Researcher: The target is Elongator complex protein 4 from Mesangiospermae: MAATKPRTSSFSRNFSSAHSSKTPGFKHGPNGTTFISSGIPDLDKILCGGFPLGSLVLVMEDAEAPHHMLLLRNFMSQGLVHDQPLLYASPSRDPRGFLGTLPSPGASKDDKSRDNSTEQEKGLRIAWQYKKYFGDDQESANAIDSKYEFCNDFDLRRPFDRHFFSGKHVECVSILDSSSLSTLRDRCATFLSQVPRNDGNISSGGRIAIQSLCAPQCDHSNMEWEMLSFLRSLKSMVRSSNAVAVVTFPPSLLLPSFSKRWQHMADTLLSVRAIPDEDKELAKLLTGYQDMVGLLNVHKVAQLNTQVPKILEATTFSIKLQKRRYLVLECLNQAPVDASSGSSYGSTGSCSGSSKTASLEF

The starting minibinder is: DDDDDRDAVRRIFRRFFFSDDADDVFFRHRDDDGDRYQFDFYFNGDDDRRYRFYFYKRNGRYYPFDFEEIDDDD

Modeller: Every structure and every effect on binding described here is computed, not measured.

Researcher: What happens with Phe18Asp and Phe26Tyr in the binder?

Modeller: The pair ranks worse than the parent, the best design so far. Loop residue Phe18 rests against target Val293, while Phe26, in the first strand, has no consistent target contact. The variant cannot be placed reliably, and neither replacement can be blamed alone.

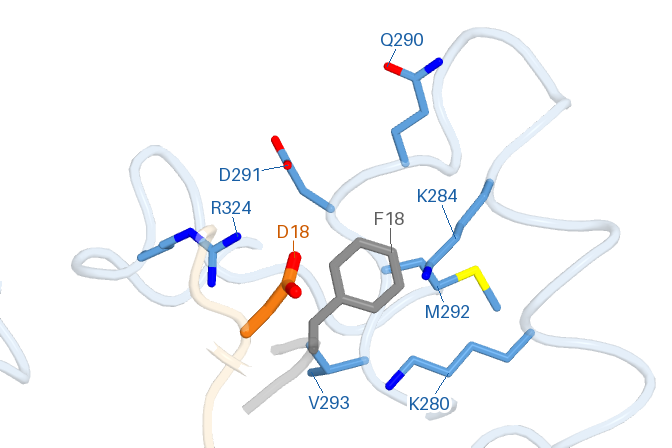
Phe18Asp overlaid on the parent's pose near target Met292 and Val293, with the old side chain gray, the new one orange and target residues blue. Here and below, any dashes link polar atoms that lie close in one sampled model; some don't hold up in repeat predictions, and the text doesn't count them.

Researcher: How about Tyr62Lys with Pro64Glu, in the fourth strand?

Modeller: That ranks far worse. In the parent, Tyr62 grazes target Glu64, and Pro64 fits against target Glu64, Ala65 and Pro66. The variant's placement is uncertain, but a carboxylate replacing the compact proline might be repelled by the target's glutamate. The lysine could also contribute.

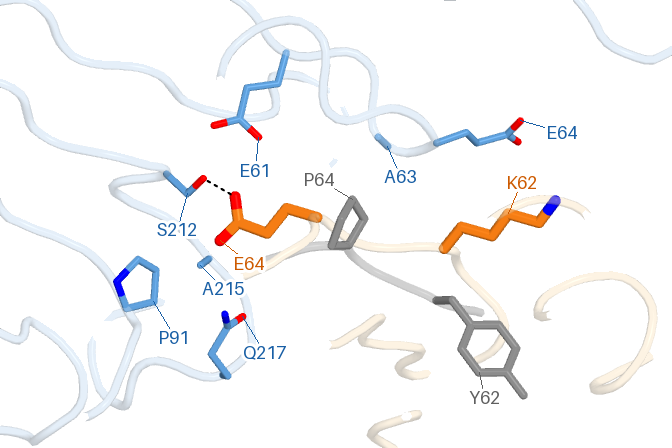
Pro64Glu and Tyr62Lys, with target Ala63, Glu64 and Gln217.

Researcher: And Phe18Gly alone?

Modeller: It ranks worse. No dependable pose emerges, but glycine has no side chain to cover target Val293 and may also loosen the loop.

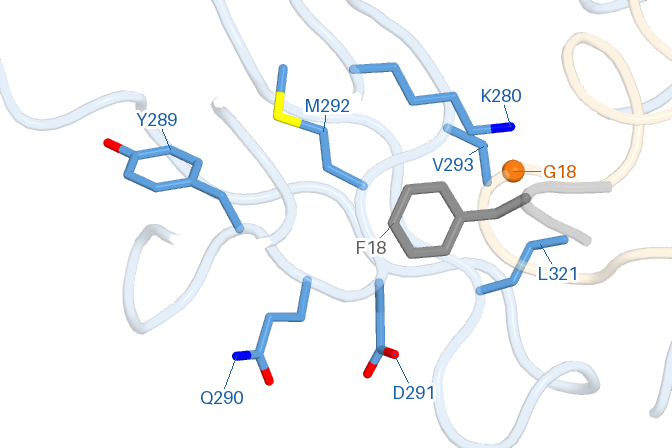
Phe18Gly overlaid on the parent's pose, near target Val293 and Leu321.

Researcher: What do Arg14Lys and Arg58Glu do?

Modeller: Together they rank far worse. The binder's helical Arg14 has no stable partner, whereas Arg58, in the third strand, lies against target Pro216 and hydrogen-bonds to its backbone. Glutamate cannot donate that bond, though two replacements and an unreliable pose leave the cause open.

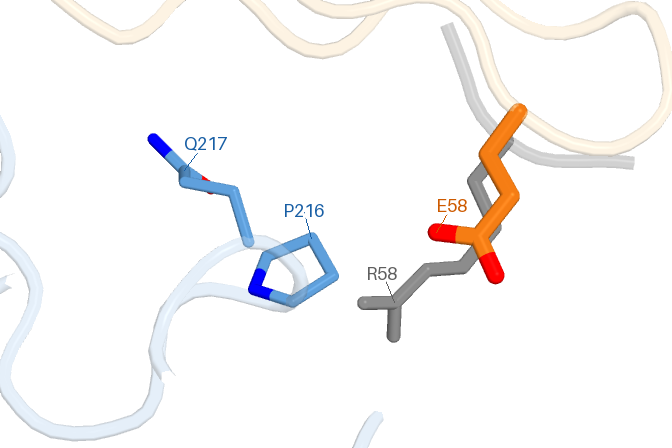
Arg58Glu overlaid on the parent's pose, beside target Pro216 and Gln217.

Researcher: How does Phe18Lys fare?

Modeller: It ranks worse than the parent. Lysine trades target Val293 for Tyr289 and Met292, touching both and hydrogen-bonding to their backbones. The binder shifts: its Arg15 gains salt bridges to target Asp62 and Glu64, but contacts with target Arg157 and Pro159 go, and its Arg49 approaches the like-charged target Arg324. Those costs may outweigh the new bonds.

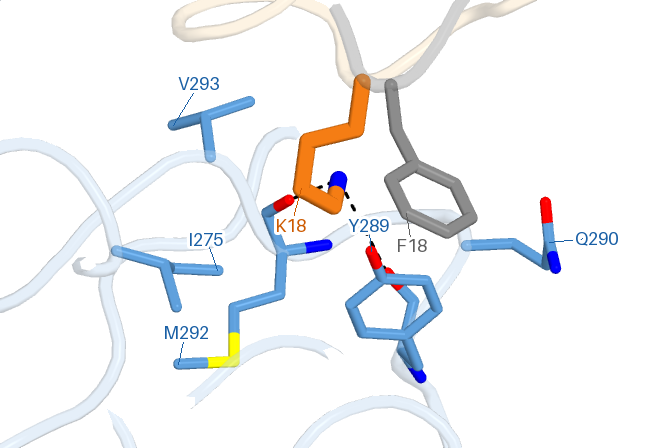
Phe18Lys near target Tyr289 and Met292, with the parent overlaid on the new pose.

Researcher: And Phe18Thr?

Modeller: The ranking is about the same, so the parent stays. Threonine meets target Ile275 instead of Val293, in a shifted pose with several of the gains and losses seen with lysine. This suggests that an uncharged side chain making some nonpolar contact is enough here, even without a ring.

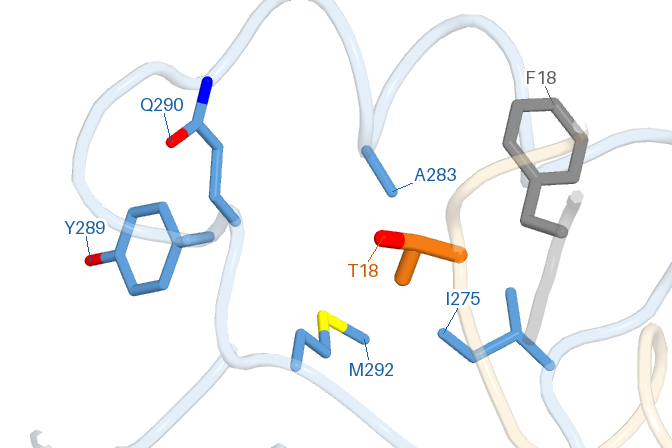
Phe18Thr near target Ile275, with the parent overlaid on the new pose.

Researcher: What about Arg15His, in the helix?

Modeller: It ranks roughly level and is not kept. Arginine touches target His67 and Ala274 and forms a salt bridge with Asp277. Histidine keeps the His67 contact and hydrogen-bonds to target Lys280, while binder Phe18 picks up target Leu70. The exchanges appear to balance.

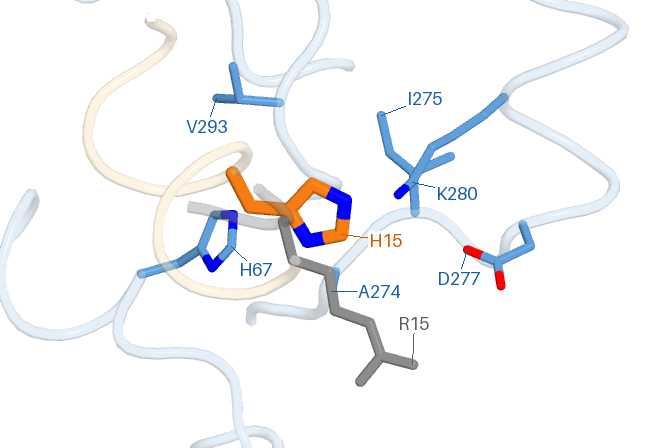
Arg15His among target His67, Ala274, Asp277 and Lys280.

Researcher: What does the trial of Arg58Tyr show?

Modeller: This design ranks better and becomes the parent. The hydrogen bond to the backbone of target Pro216 goes, but tyrosine lies against both Pro216 and Leu253. A broad ring probably suits this nonpolar patch better than a flexible, charged chain. Elsewhere, binder Asp21 gains a salt bridge to target Arg157.

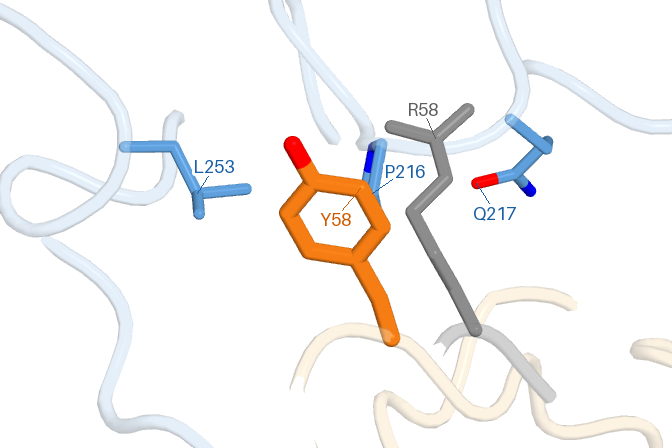
Arg58Tyr beside target Pro216, Gln217 and Leu253.

Researcher: And Phe16Thr with Phe17Met, in the loop after the helix?

Modeller: The pair ranks better, and both carry forward. Binder Phe16 covers target Pro66 and Leu70, while Phe17 has no lasting contact. Afterwards, Thr16 keeps Pro66 and Met17 reaches target Leu70, Val293 and Leu321, although binder Phe18 loses its contacts with target Val293 and Arg324. Flexible methionine plausibly fits this hydrophobic cluster well, but the trial cannot divide the credit.

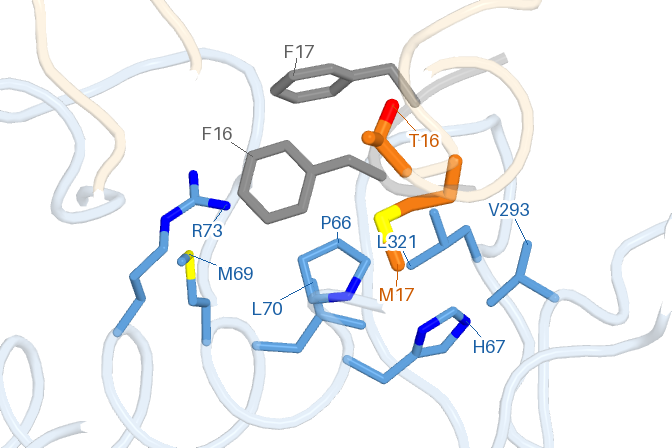
Phe16Thr and Phe17Met, with target Pro66, Leu70, Val293 and Leu321.

Researcher: What comes of Pro64Tyr and Phe67Tyr, both in the fourth strand?

Modeller: They rank far worse. Tyr64 loses proline's hold on target Glu64, Ala65 and Pro66 and finds no consistent substitute. Tyr67 keeps target Arg73 and Thr101, adding a hydrogen bond to Arg73, but loses Phe98. Binder Tyr62 also loses its backbone bond to target Glu64. Proline may shape this strand for a close fit, though its role is not isolated.

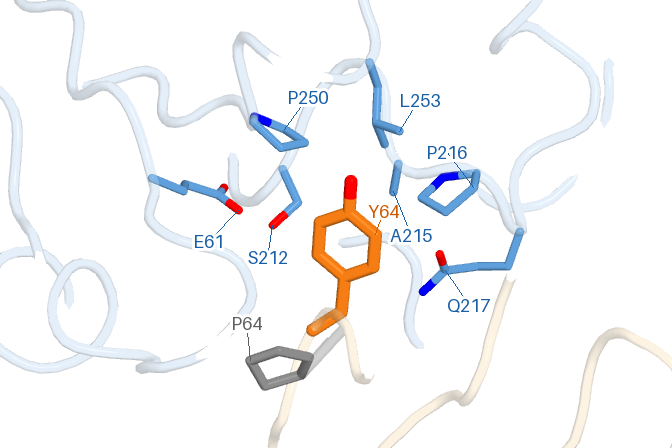
Pro64Tyr, with target Ser212, Pro216 and Gln217.

Researcher: What if Tyr58Arg restores the arginine?

Modeller: The reversal ranks worse, so tyrosine stays. Arginine now only skims target Pro216 and Leu253, without its earlier hydrogen bond. That supports the inference that covering this patch matters.

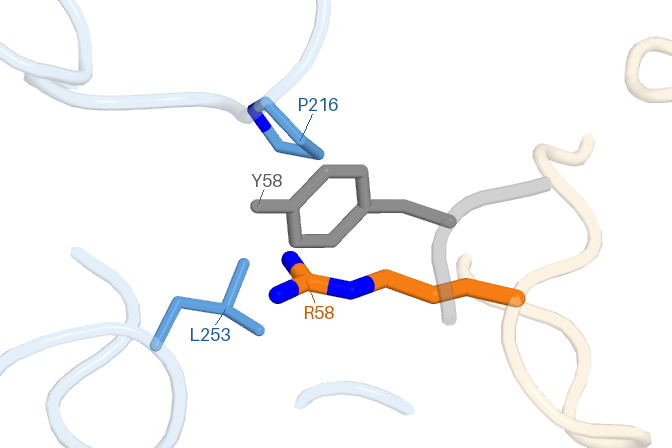
Tyr58Arg beside target Pro216 and Leu253.

Researcher: How do Arg14Ala and Phe65Lys fare?

Modeller: This variant ranks far worse. In the current parent, Arg14 has a backbone hydrogen bond with target Lys280, and fourth-strand Phe65 has one with target Gln211 while touching Gln217. Both new residues make only glancing contacts. The pose shifts, and binder Met17 leaves target Leu70 and Leu321, so the cost may be spread across the interface.

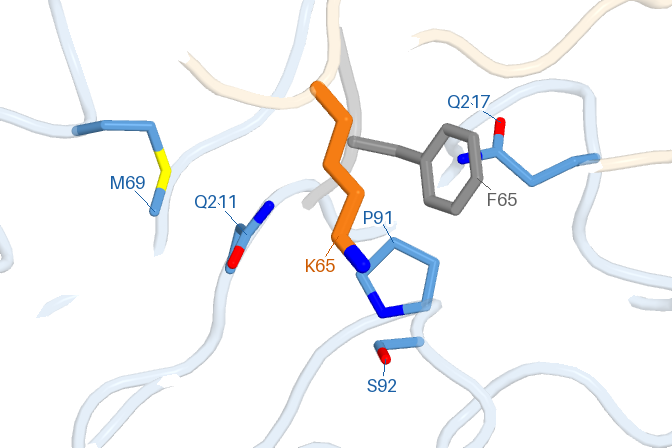
Phe65Lys among target Met69, Pro91, Gln211 and Gln217.

Researcher: And Phe67Ser with its neighbour Glu68Tyr?

Modeller: Those also rank far worse. Phe67 nestles among target Arg73, Phe98 and Thr101, whereas serine offers just a hydrogen bond to Arg73. Tyr68 merely brushes target Gly97 and Thr101, where glutamate sits against Gly97. Losing the buried ring is a plausible cause, but either replacement may contribute.

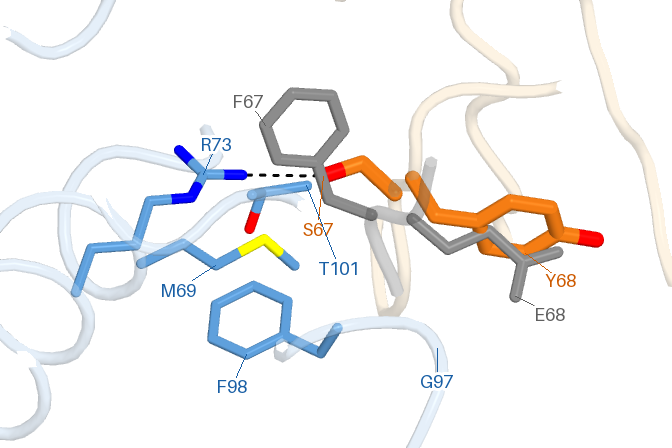
Phe67Ser and Glu68Tyr, with target Arg73, Gly97, Phe98 and Thr101.

Researcher: What about Asp46Trp, in a loop, with Tyr56Gln, in the third strand?

Modeller: The combination ranks worse. Asp46 hardly reaches target Arg157, while tryptophan spreads over Leu156, Arg157 and Pro159. However, binder Phe43 loses its own Arg157 contact, and Gln56 keeps target Gln217 but not tyrosine's contact with Pro216. The added surface apparently fails to repay those losses.

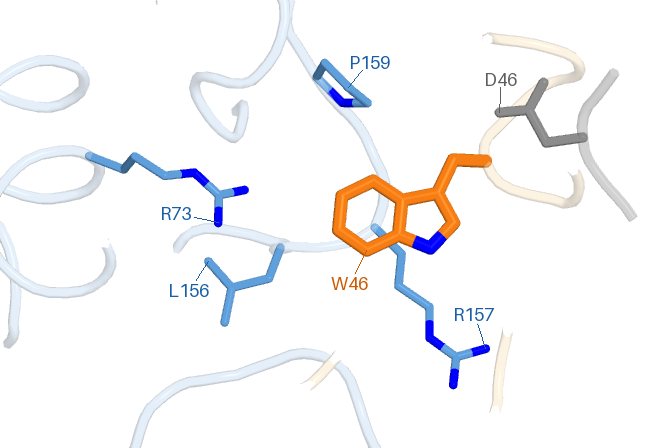
Asp46Trp near target Leu156, Arg157 and Pro159, with the parent overlaid on the new pose.

Researcher: What happens with Phe53Ile and Glu68Arg?

Modeller: They rank better, and both are kept. In the third strand, isoleucine preserves phenylalanine's contact with target Pro66. Arg68 stays against target Gly97 and adds hydrogen bonds to Ser92 and the Asp94 backbone, plus a salt bridge with Asp94. Binder Ser19 also gains a hydrogen bond to target Lys280. A positive charge likely suits the nearby aspartate better than a negative one, though neither replacement is tested alone.

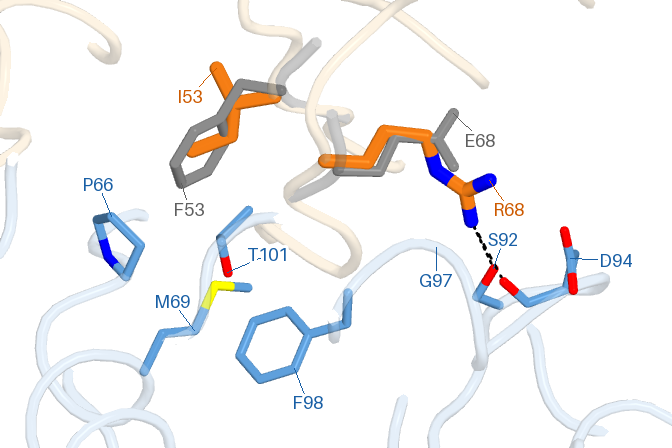
Glu68Arg and Phe53Ile, with target Pro66, Ser92, Asp94 and Gly97.

Researcher: Which design is best overall?

Modeller: The one carrying Phe16Thr, Phe17Met, Phe53Ile, Arg58Tyr and Glu68Arg. It ranks far better than the start, and its interface is predicted with confidence. Its sequence is: DDDDDRDAVRRIFRRTMFSDDADDVFFRHRDDDGDRYQFDFYFNGDDDRRYRIYFYKYNGRYYPFDFREIDDDD

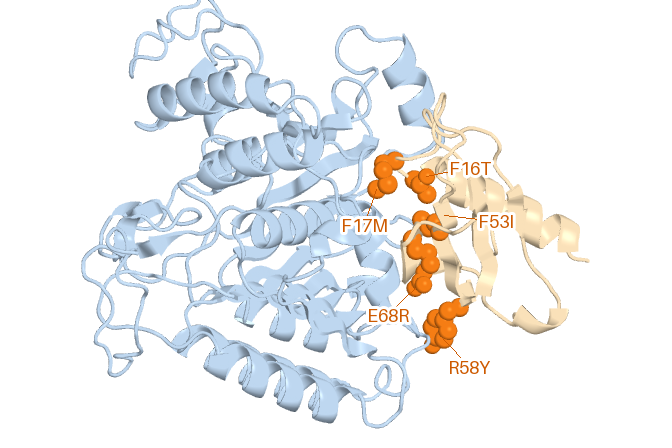
The final complex, with the target pale blue, the binder pale orange and side chains that differ from the start as orange spheres.

Researcher: What does this target want from a binder?

Modeller: The predictions favor a closely fitted fourth strand: compact Pro64 against target Glu64 to Pro66, Phe65 by target Pro91, and Phe67 among target Arg73, Phe98 and Thr101. Next to these, they favor a long, positive hydrogen-bond donor at binder position 68, facing target Ser92 and Asp94. All of that evidence comes from paired replacements.

The clearest single preference is tyrosine over arginine at binder position 58, covering target Pro216 and Leu253, probably helped by binder Tyr56. In the loop, the predictions favor small Thr16 together with flexible, nonpolar Met17, which reaches target Leu70 and Val293.

They argue against glycine or lysine at binder position 18, and against combinations that remove Pro64, put a charge at 65, shrink 67 or place an acid at 58. Extra hydrogen bonds are no guarantee of better predicted binding when existing nonpolar contacts are lost along the way.